Antibody Fv variants against Cx9C motif-containing protein 4

Target, Cx9C motif-containing protein 4, mitochondrial, from *Torulaspora*: MSDPCKPEACAIQNCLISSDYKESKCQDLVDQLYRCCDKFYKEDGKENKSPCCPKPDLLALKMKQRGL
Starting antibody Fv, with the H: (heavy) and L: (light) chains each numbered sequentially; residues without a prefix belong to the target: VH: EVKLVESGGGLVQPGGSRKLSCAASGFLFFVFSMAWVRQAPGKGPEWVAFIDLDGEEKYYADTVTGRFTISRENAKNTLYLEMSSLRSEDTAMYYCARVVSLDWYFNLIDYWGQGTSVTVSS VL: DVVMTQTPLSLPVSLGDQASISCRSSQSLVDSNGNTLLHWYLQKPGQSPKLLIYKASNRFSGVPDRFSGSGSGTDFTLKISRVEAEDLGVYFCSQSLTLSTTFGGGTKLEIK
All structures and binding effects described here were computed, and none has been measured.

The first variant carried H:S33→N. H:S33 sat in CDR-H1, where it made only marginal contact with Q13 of the target. For binding to the target, the mutation was predicted to be beneficial, and H:N33 was carried forward in the current lead. The modelled contact with Q13 stayed marginal, so the contacts do not explain the gain. Asparagine is larger than serine and also polar, which may suit the polar side chain of Q13.

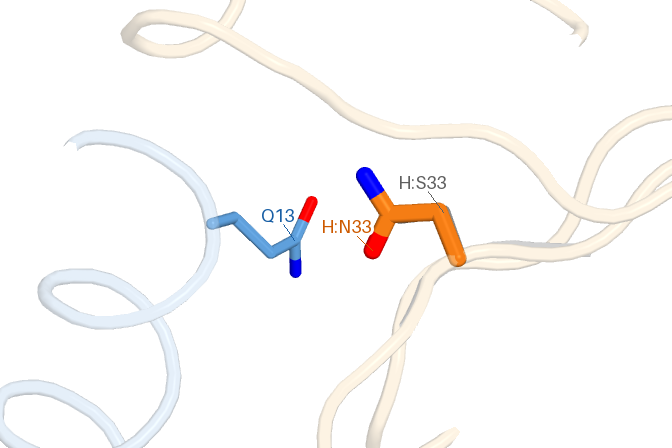
Close-up of H:S33→N beside target residue Q13, with the old side chain in gray, the new one in orange and the target in blue. Each close-up shows one of several predicted models, with close polar atoms joined by dashes; the text goes by what most predictions agree on, which may be fewer bonds.

The next variant combined H:L53→I + H:D54→P + L:Y54→F + L:F60→L. In CDR-H2, H:L53 lay against K6, A9 and C10, while H:D54 formed a salt bridge with K6 and also touched P51. On the light chain, L:Y54 hydrogen-bonded to D20 and rested on Y21, which L:F60 touched as well. Taken together, the four mutations appeared to disfavor binding strongly in the prediction, and the current lead was kept. The new side chains could not be placed reliably, so their contacts are unknown. Losing the negative charge opposite K6 is one plausible cause, but the mutations were not separated.

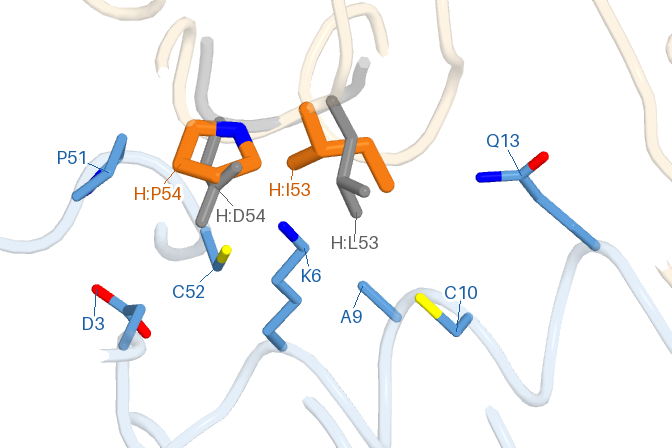
Close-up of H:L53→I and H:D54→P, laid onto the earlier design's pose, with target residues D3, K6, A9, C10, Q13, P51 and C52.

Another combination was H:F30→P + H:V31→P + H:D54→R + L:Y54→R. H:F30, in CDR-H1, covered L33, C52, C53 and P54. Its neighbor H:V31 touched A9 and I12, and its backbone hydrogen-bonded to Q13. H:D54 and L:Y54 had the roles already described, at K6 and P51 and at D20 and Y21. Together these mutations made predicted binding far weaker, and the current lead did not change. The model gave no trustworthy placement for the new residues. Arginine at H:54 would put a positive charge where an acid had paired with the positive K6, a likely contributor, though the share of each mutation is unknown.

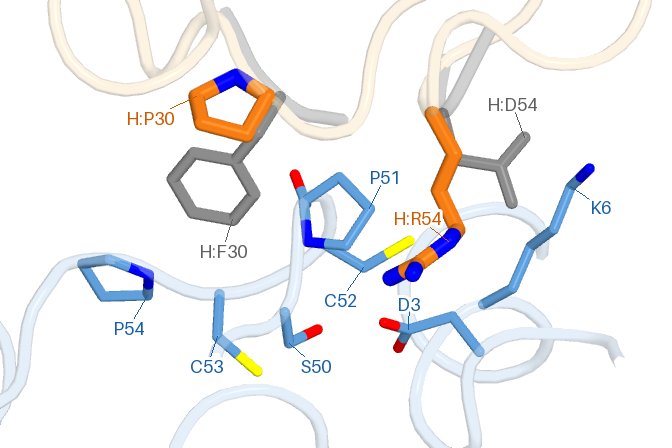
Close-up of H:D54→R and H:F30→P, laid onto the earlier design's pose, with target residues D3, K6, S50, P51, C52, C53 and P54.

H:L108→V was tested alone. H:L108, in CDR-H3, rested against the ring of Y21. The predicted effect of the mutation on binding was strongly negative, so leucine stayed in the lead. H:V108 kept no lasting contact with the target. Elsewhere, H:L28 gained contact with V30 and H:L53 lost C10. Valine is a smaller hydrophobic residue than leucine, and probably covers too little of the target here.

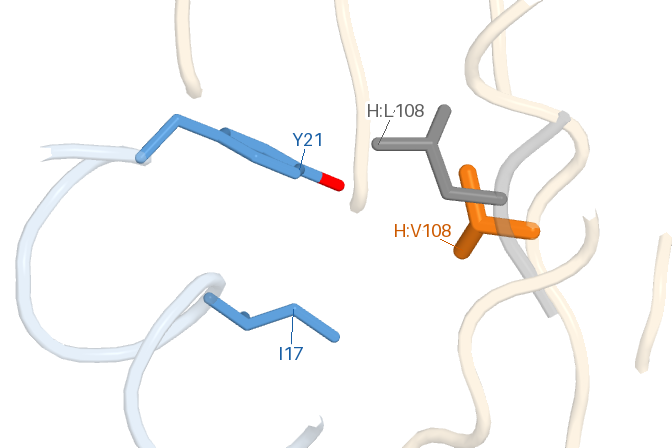
Close-up of H:L108→V with target residues I17 and Y21.

L:F60→H changed a CDR-L2 residue whose ring lay against Y21. For binding to the target, this mutation was predicted to be highly detrimental, and L:F60 was retained. H:60 is not involved here; the light-chain histidine still touched Y21, but H:L53 lost C10 and H:L108 lost Y21. Histidine is aromatic yet more polar than phenylalanine, so it is probably a poorer hydrophobic partner for Y21.

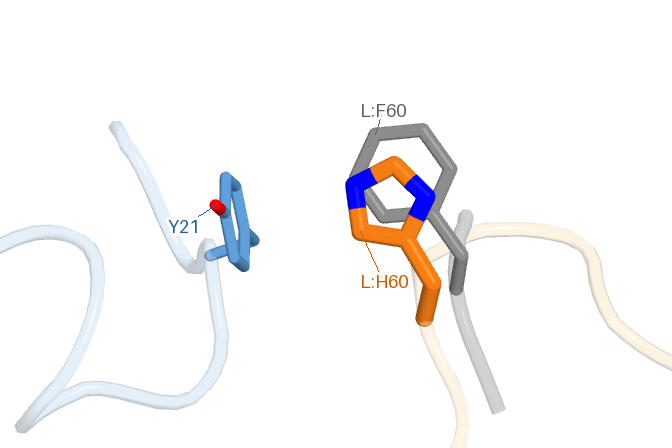
Close-up of L:F60→H with target residue Y21.

H:F30→L returned to the CDR-H1 residue that covered L33, C52, C53 and P54. Taken on its own, the mutation appeared to be binding-neutral in the prediction, and the lead kept phenylalanine. H:L30 still reached C52, C53 and P54 but not L33. H:A75 gained contact with K55, while H:F32 lost Q13. Leucine is also large and hydrophobic, which probably preserved most of what the ring had provided.

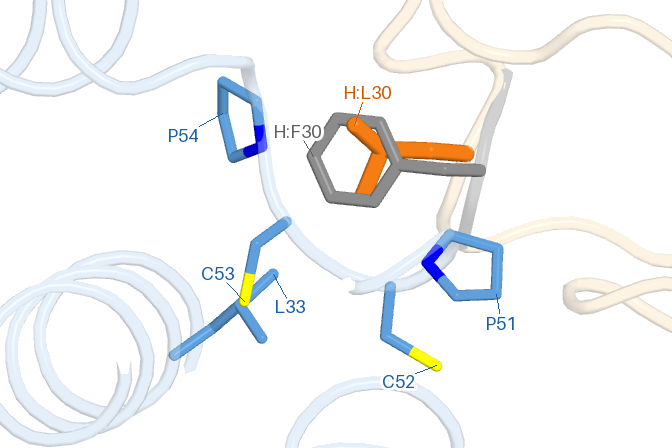
Close-up of H:F30→L with target residues L33, P51, C52, C53 and P54.

H:F30→S put a small polar side chain at the same position, in place of the ring over L33, C52, C53 and P54. It made predicted binding weaker, and the lead was unchanged. The serine side chain hydrogen-bonded to the backbone of C52 and touched that residue, but the contacts with L33, C53 and P54 were gone, as was H:F32's contact with Q13. The new hydrogen bond probably did not make up for the lost hydrophobic cover.

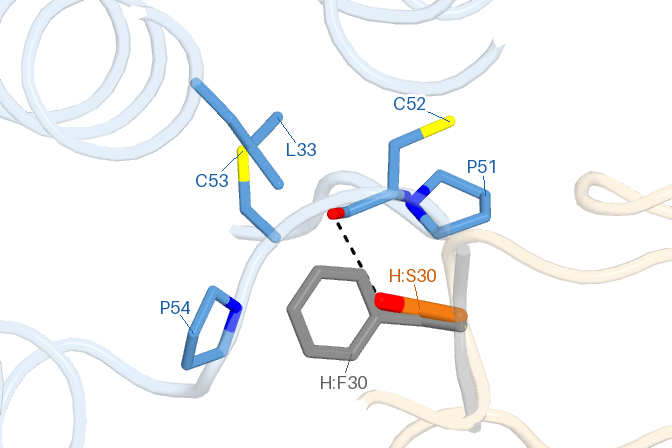
Close-up of H:F30→S with target residues L33, P51, C52, C53 and P54.

H:F30→E placed an acid there instead, again replacing the contacts with L33, C52, C53 and P54. The predicted effect on binding was strongly negative, and H:F30 remained in the lead. H:E30 touched only C52 and C53. It brought a negative charge but no salt bridge, so the likely cost was a charged group in place of hydrophobic cover, with nothing to repay it.

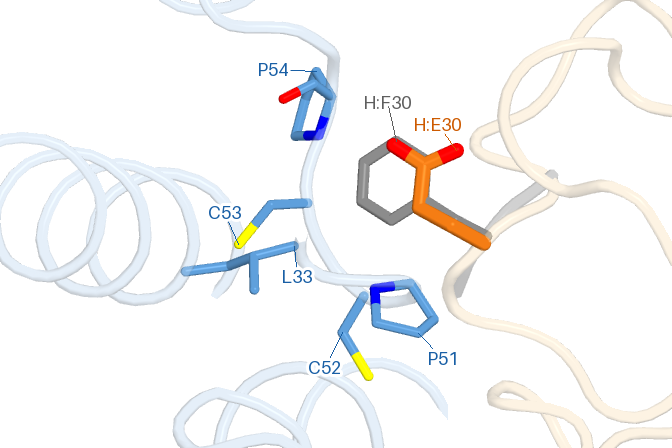
Close-up of H:F30→E with target residues L33, P51, C52, C53 and P54.

H:S101→T altered a CDR-H3 residue whose backbone hydrogen-bonded to Q13. For binding to the target, it was predicted to be very detrimental, so the lead kept serine. The same backbone hydrogen bond was still present in the model, and the contacts therefore do not explain the loss. Threonine is bulkier by one methyl group, and there may be little room for it.

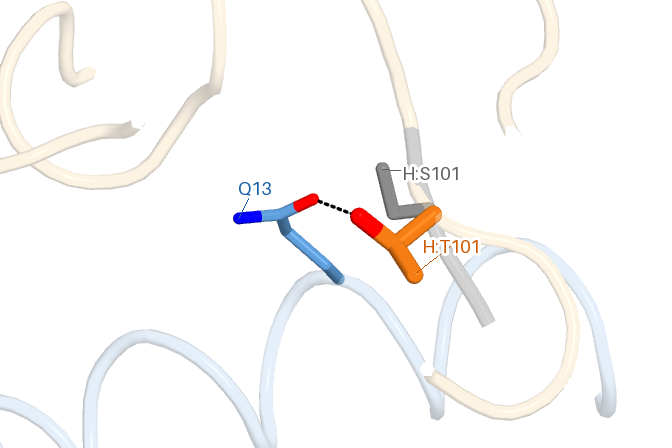
Close-up of H:S101→T with target residue Q13.

H:F32→N replaced a CDR-H1 ring that lay against Q13 and L16. Taken on its own, the mutation appeared to disfavor binding by a wide margin in the prediction, and H:F32 was kept. The position of the asparagine was too uncertain for its contacts to be read. Asparagine is smaller and polar, so it probably cannot replace the hydrophobic contact with L16.

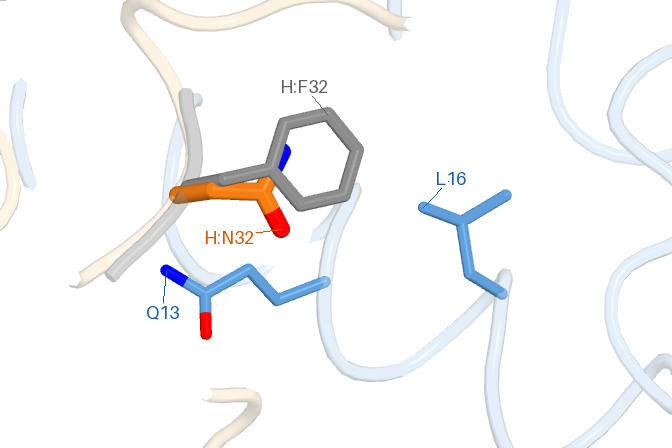
Close-up of H:F32→N with target residues Q13 and L16.

H:L28→I + H:F30→I + H:L53→F + L:N58→K were introduced together. H:L28 only grazed V30 and Y34, and L:N58 only grazed D20. H:F30 covered L33, C52, C53 and P54, and H:L53 lay against K6, A9 and C10. The combination made predicted binding far weaker, and none of it was carried forward. No new side chain was placed with confidence. Three of the four changes exchanged one hydrophobic residue for another, so shape may have mattered more than polarity, but the result cannot be assigned to any one of them.

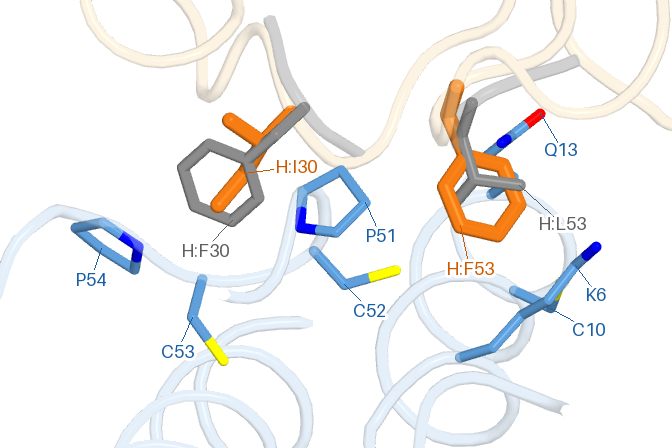
Close-up of H:L53→F and H:F30→I with target residues K6, C10, Q13, P51, C52, C53 and P54.

H:L108→F enlarged the CDR-H3 side chain that rested on Y21. The predicted effect on binding was strongly negative, and leucine stayed. H:F108 met I17 rather than Y21, while H:L102 lost N14 and H:F106 lost I17. The larger ring probably crowded its CDR-H3 neighbors on this part of the target.

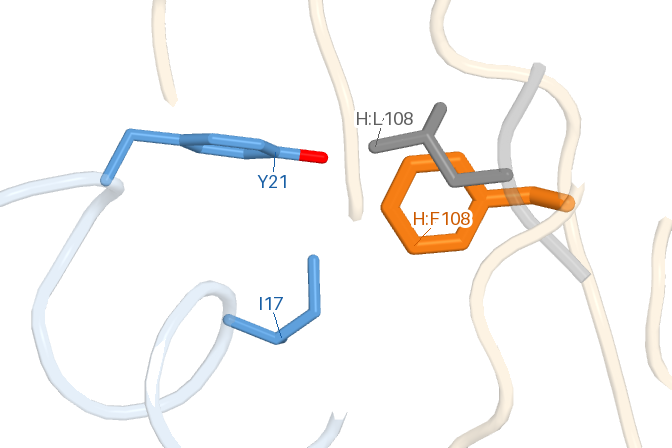
Close-up of H:L108→F with target residues I17 and Y21.

H:F30→I tested isoleucine alone at the position facing L33, C52, C53 and P54. For binding to the target, it was predicted to be detrimental, and the lead was not changed. H:I30 kept C52, C53 and P54 but lost L33, and H:F32 lost Q13. Leucine showed the same losses without a clear penalty, so these contacts do not explain the difference; the branching of isoleucine close to the backbone may fit less well.

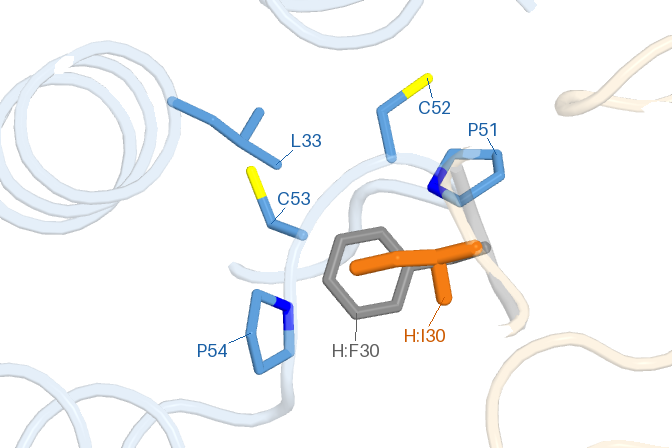
Close-up of H:F30→I with target residues L33, P51, C52, C53 and P54.

L:K55→I replaced a CDR-L2 lysine that lay along I17. Taken on its own, the mutation appeared to be binding-neutral in the prediction, and the lead kept lysine. H:L28 gained contact with V30, while L:I55 had only a slight contact with I17. The lysine formed no salt bridge in the model, which may be why losing its charge cost little.

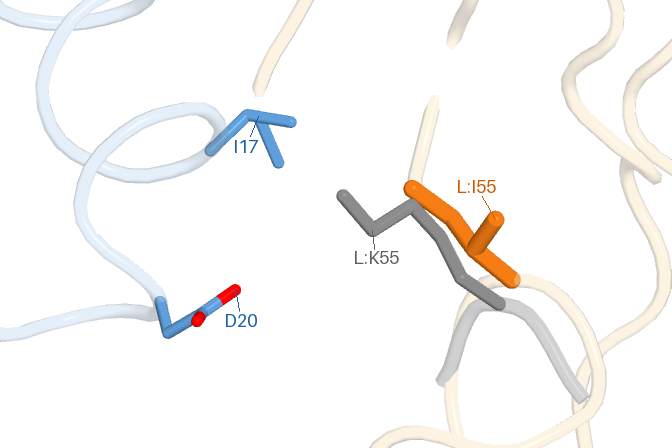
Close-up of L:K55→I with target residues I17 and D20.

H:L102→Y changed a CDR-H3 residue in contact with N14 and I17. The mutation made predicted binding stronger, and H:Y102 joined H:N33 in the current lead. It touched the same two target residues, so the contact list alone does not account for the gain. Tyrosine offers a larger, aromatic surface to I17 and a polar hydroxyl, a mix that may suit this partly polar spot.

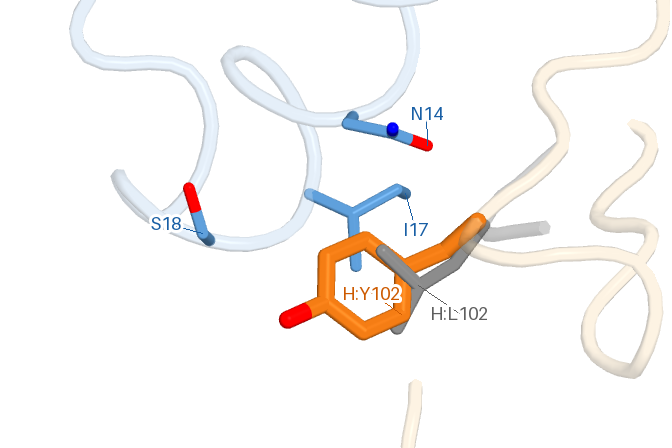
Close-up of H:L102→Y with target residues N14, I17 and S18.

H:F30→R + H:W104→G + H:Y105→K + H:L108→I were made together on that lead. H:F30 covered L33, C52, C53 and P54, and H:L108 rested on Y21; H:W104 and H:Y105 had no lasting target contact. The predicted effect of the combination on binding was positive, and all four mutations were carried forward. The side chain of H:R30 hydrogen-bonded to the backbone of P51 and C53 while still touching C52, C53 and P54. H:I108 met I17, H:V100 gained Y21, and H:G104 and H:K105 remained without lasting contact. The arginine's new hydrogen bonds may have helped, but no variant separated the four changes.

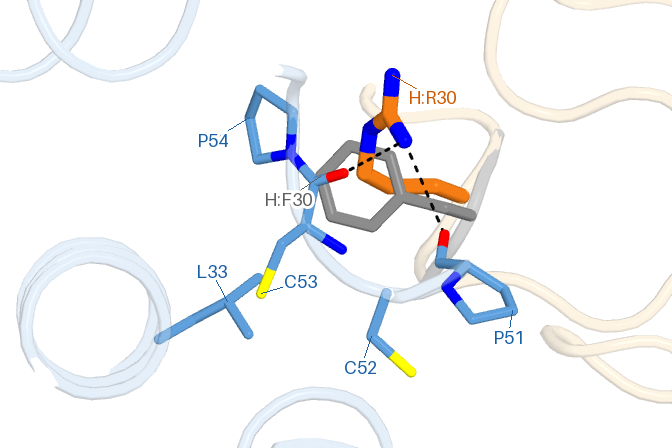
Close-up of H:F30→R with target residues L33, P51, C52, C53 and P54.

This last lead was the best design overall, predicted to bind far better than the start. It carries H:F30→R, H:S33→N, H:L102→Y, H:W104→G, H:Y105→K and H:L108→I.
Final design: VH: EVKLVESGGGLVQPGGSRKLSCAASGFLFRVFNMAWVRQAPGKGPEWVAFIDLDGEEKYYADTVTGRFTISRENAKNTLYLEMSSLRSEDTAMYYCARVVSYDGKFNIIDYWGQGTSVTVSS VL: DVVMTQTPLSLPVSLGDQASISCRSSQSLVDSNGNTLLHWYLQKPGQSPKLLIYKASNRFSGVPDRFSGSGSGTDFTLKISRVEAEDLGVYFCSQSLTLSTTFGGGTKLEIK

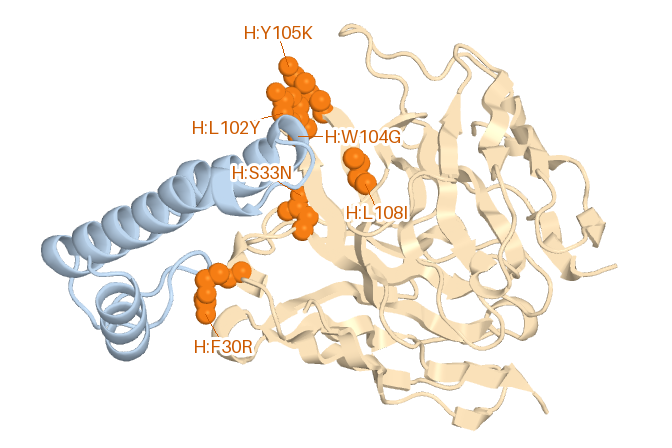
The whole final complex, with the target in pale blue, the binder in pale orange and the side chains that differ from the start shown as orange spheres.

The predictions favor a binder that puts acids opposite K6 and well-fitted hydrophobic and aromatic side chains along A9, I12, L16, I17 and Y21. In the final model, H:D52, H:D54 and H:E56 all form salt bridges with K6. Variants that removed the acid at H:54 fared badly, though always alongside other changes, so keeping it is a sensible inference rather than an isolated result. H:L53 also sits by K6 and A9, and was likewise changed only in combinations.

In CDR-H1, H:32 favors phenylalanine over asparagine, and H:33 favors asparagine over serine, with a modelled hydrogen bond to Q13 in the final design. H:30 needs reach over C52, C53 and P54: leucine matched phenylalanine, isoleucine and serine were worse, and glutamate was far worse. Arginine worked there within a successful combination, so its own contribution is unproven.

In CDR-H3, H:101 favors serine over threonine, and H:102 favors tyrosine over leucine. H:108 is sensitive to size: valine and phenylalanine both failed against leucine, while isoleucine was accepted only as part of a combination. On the light chain, L:60 favors phenylalanine over histidine against Y21, L:55 tolerates lysine or isoleucine, and L:Y54 is worth keeping for its modelled hydrogen bond to D20, though it was never tested alone. The changes to avoid are an acid at H:30, a polar replacement at H:32 or L:60, and added bulk at H:101 or H:108.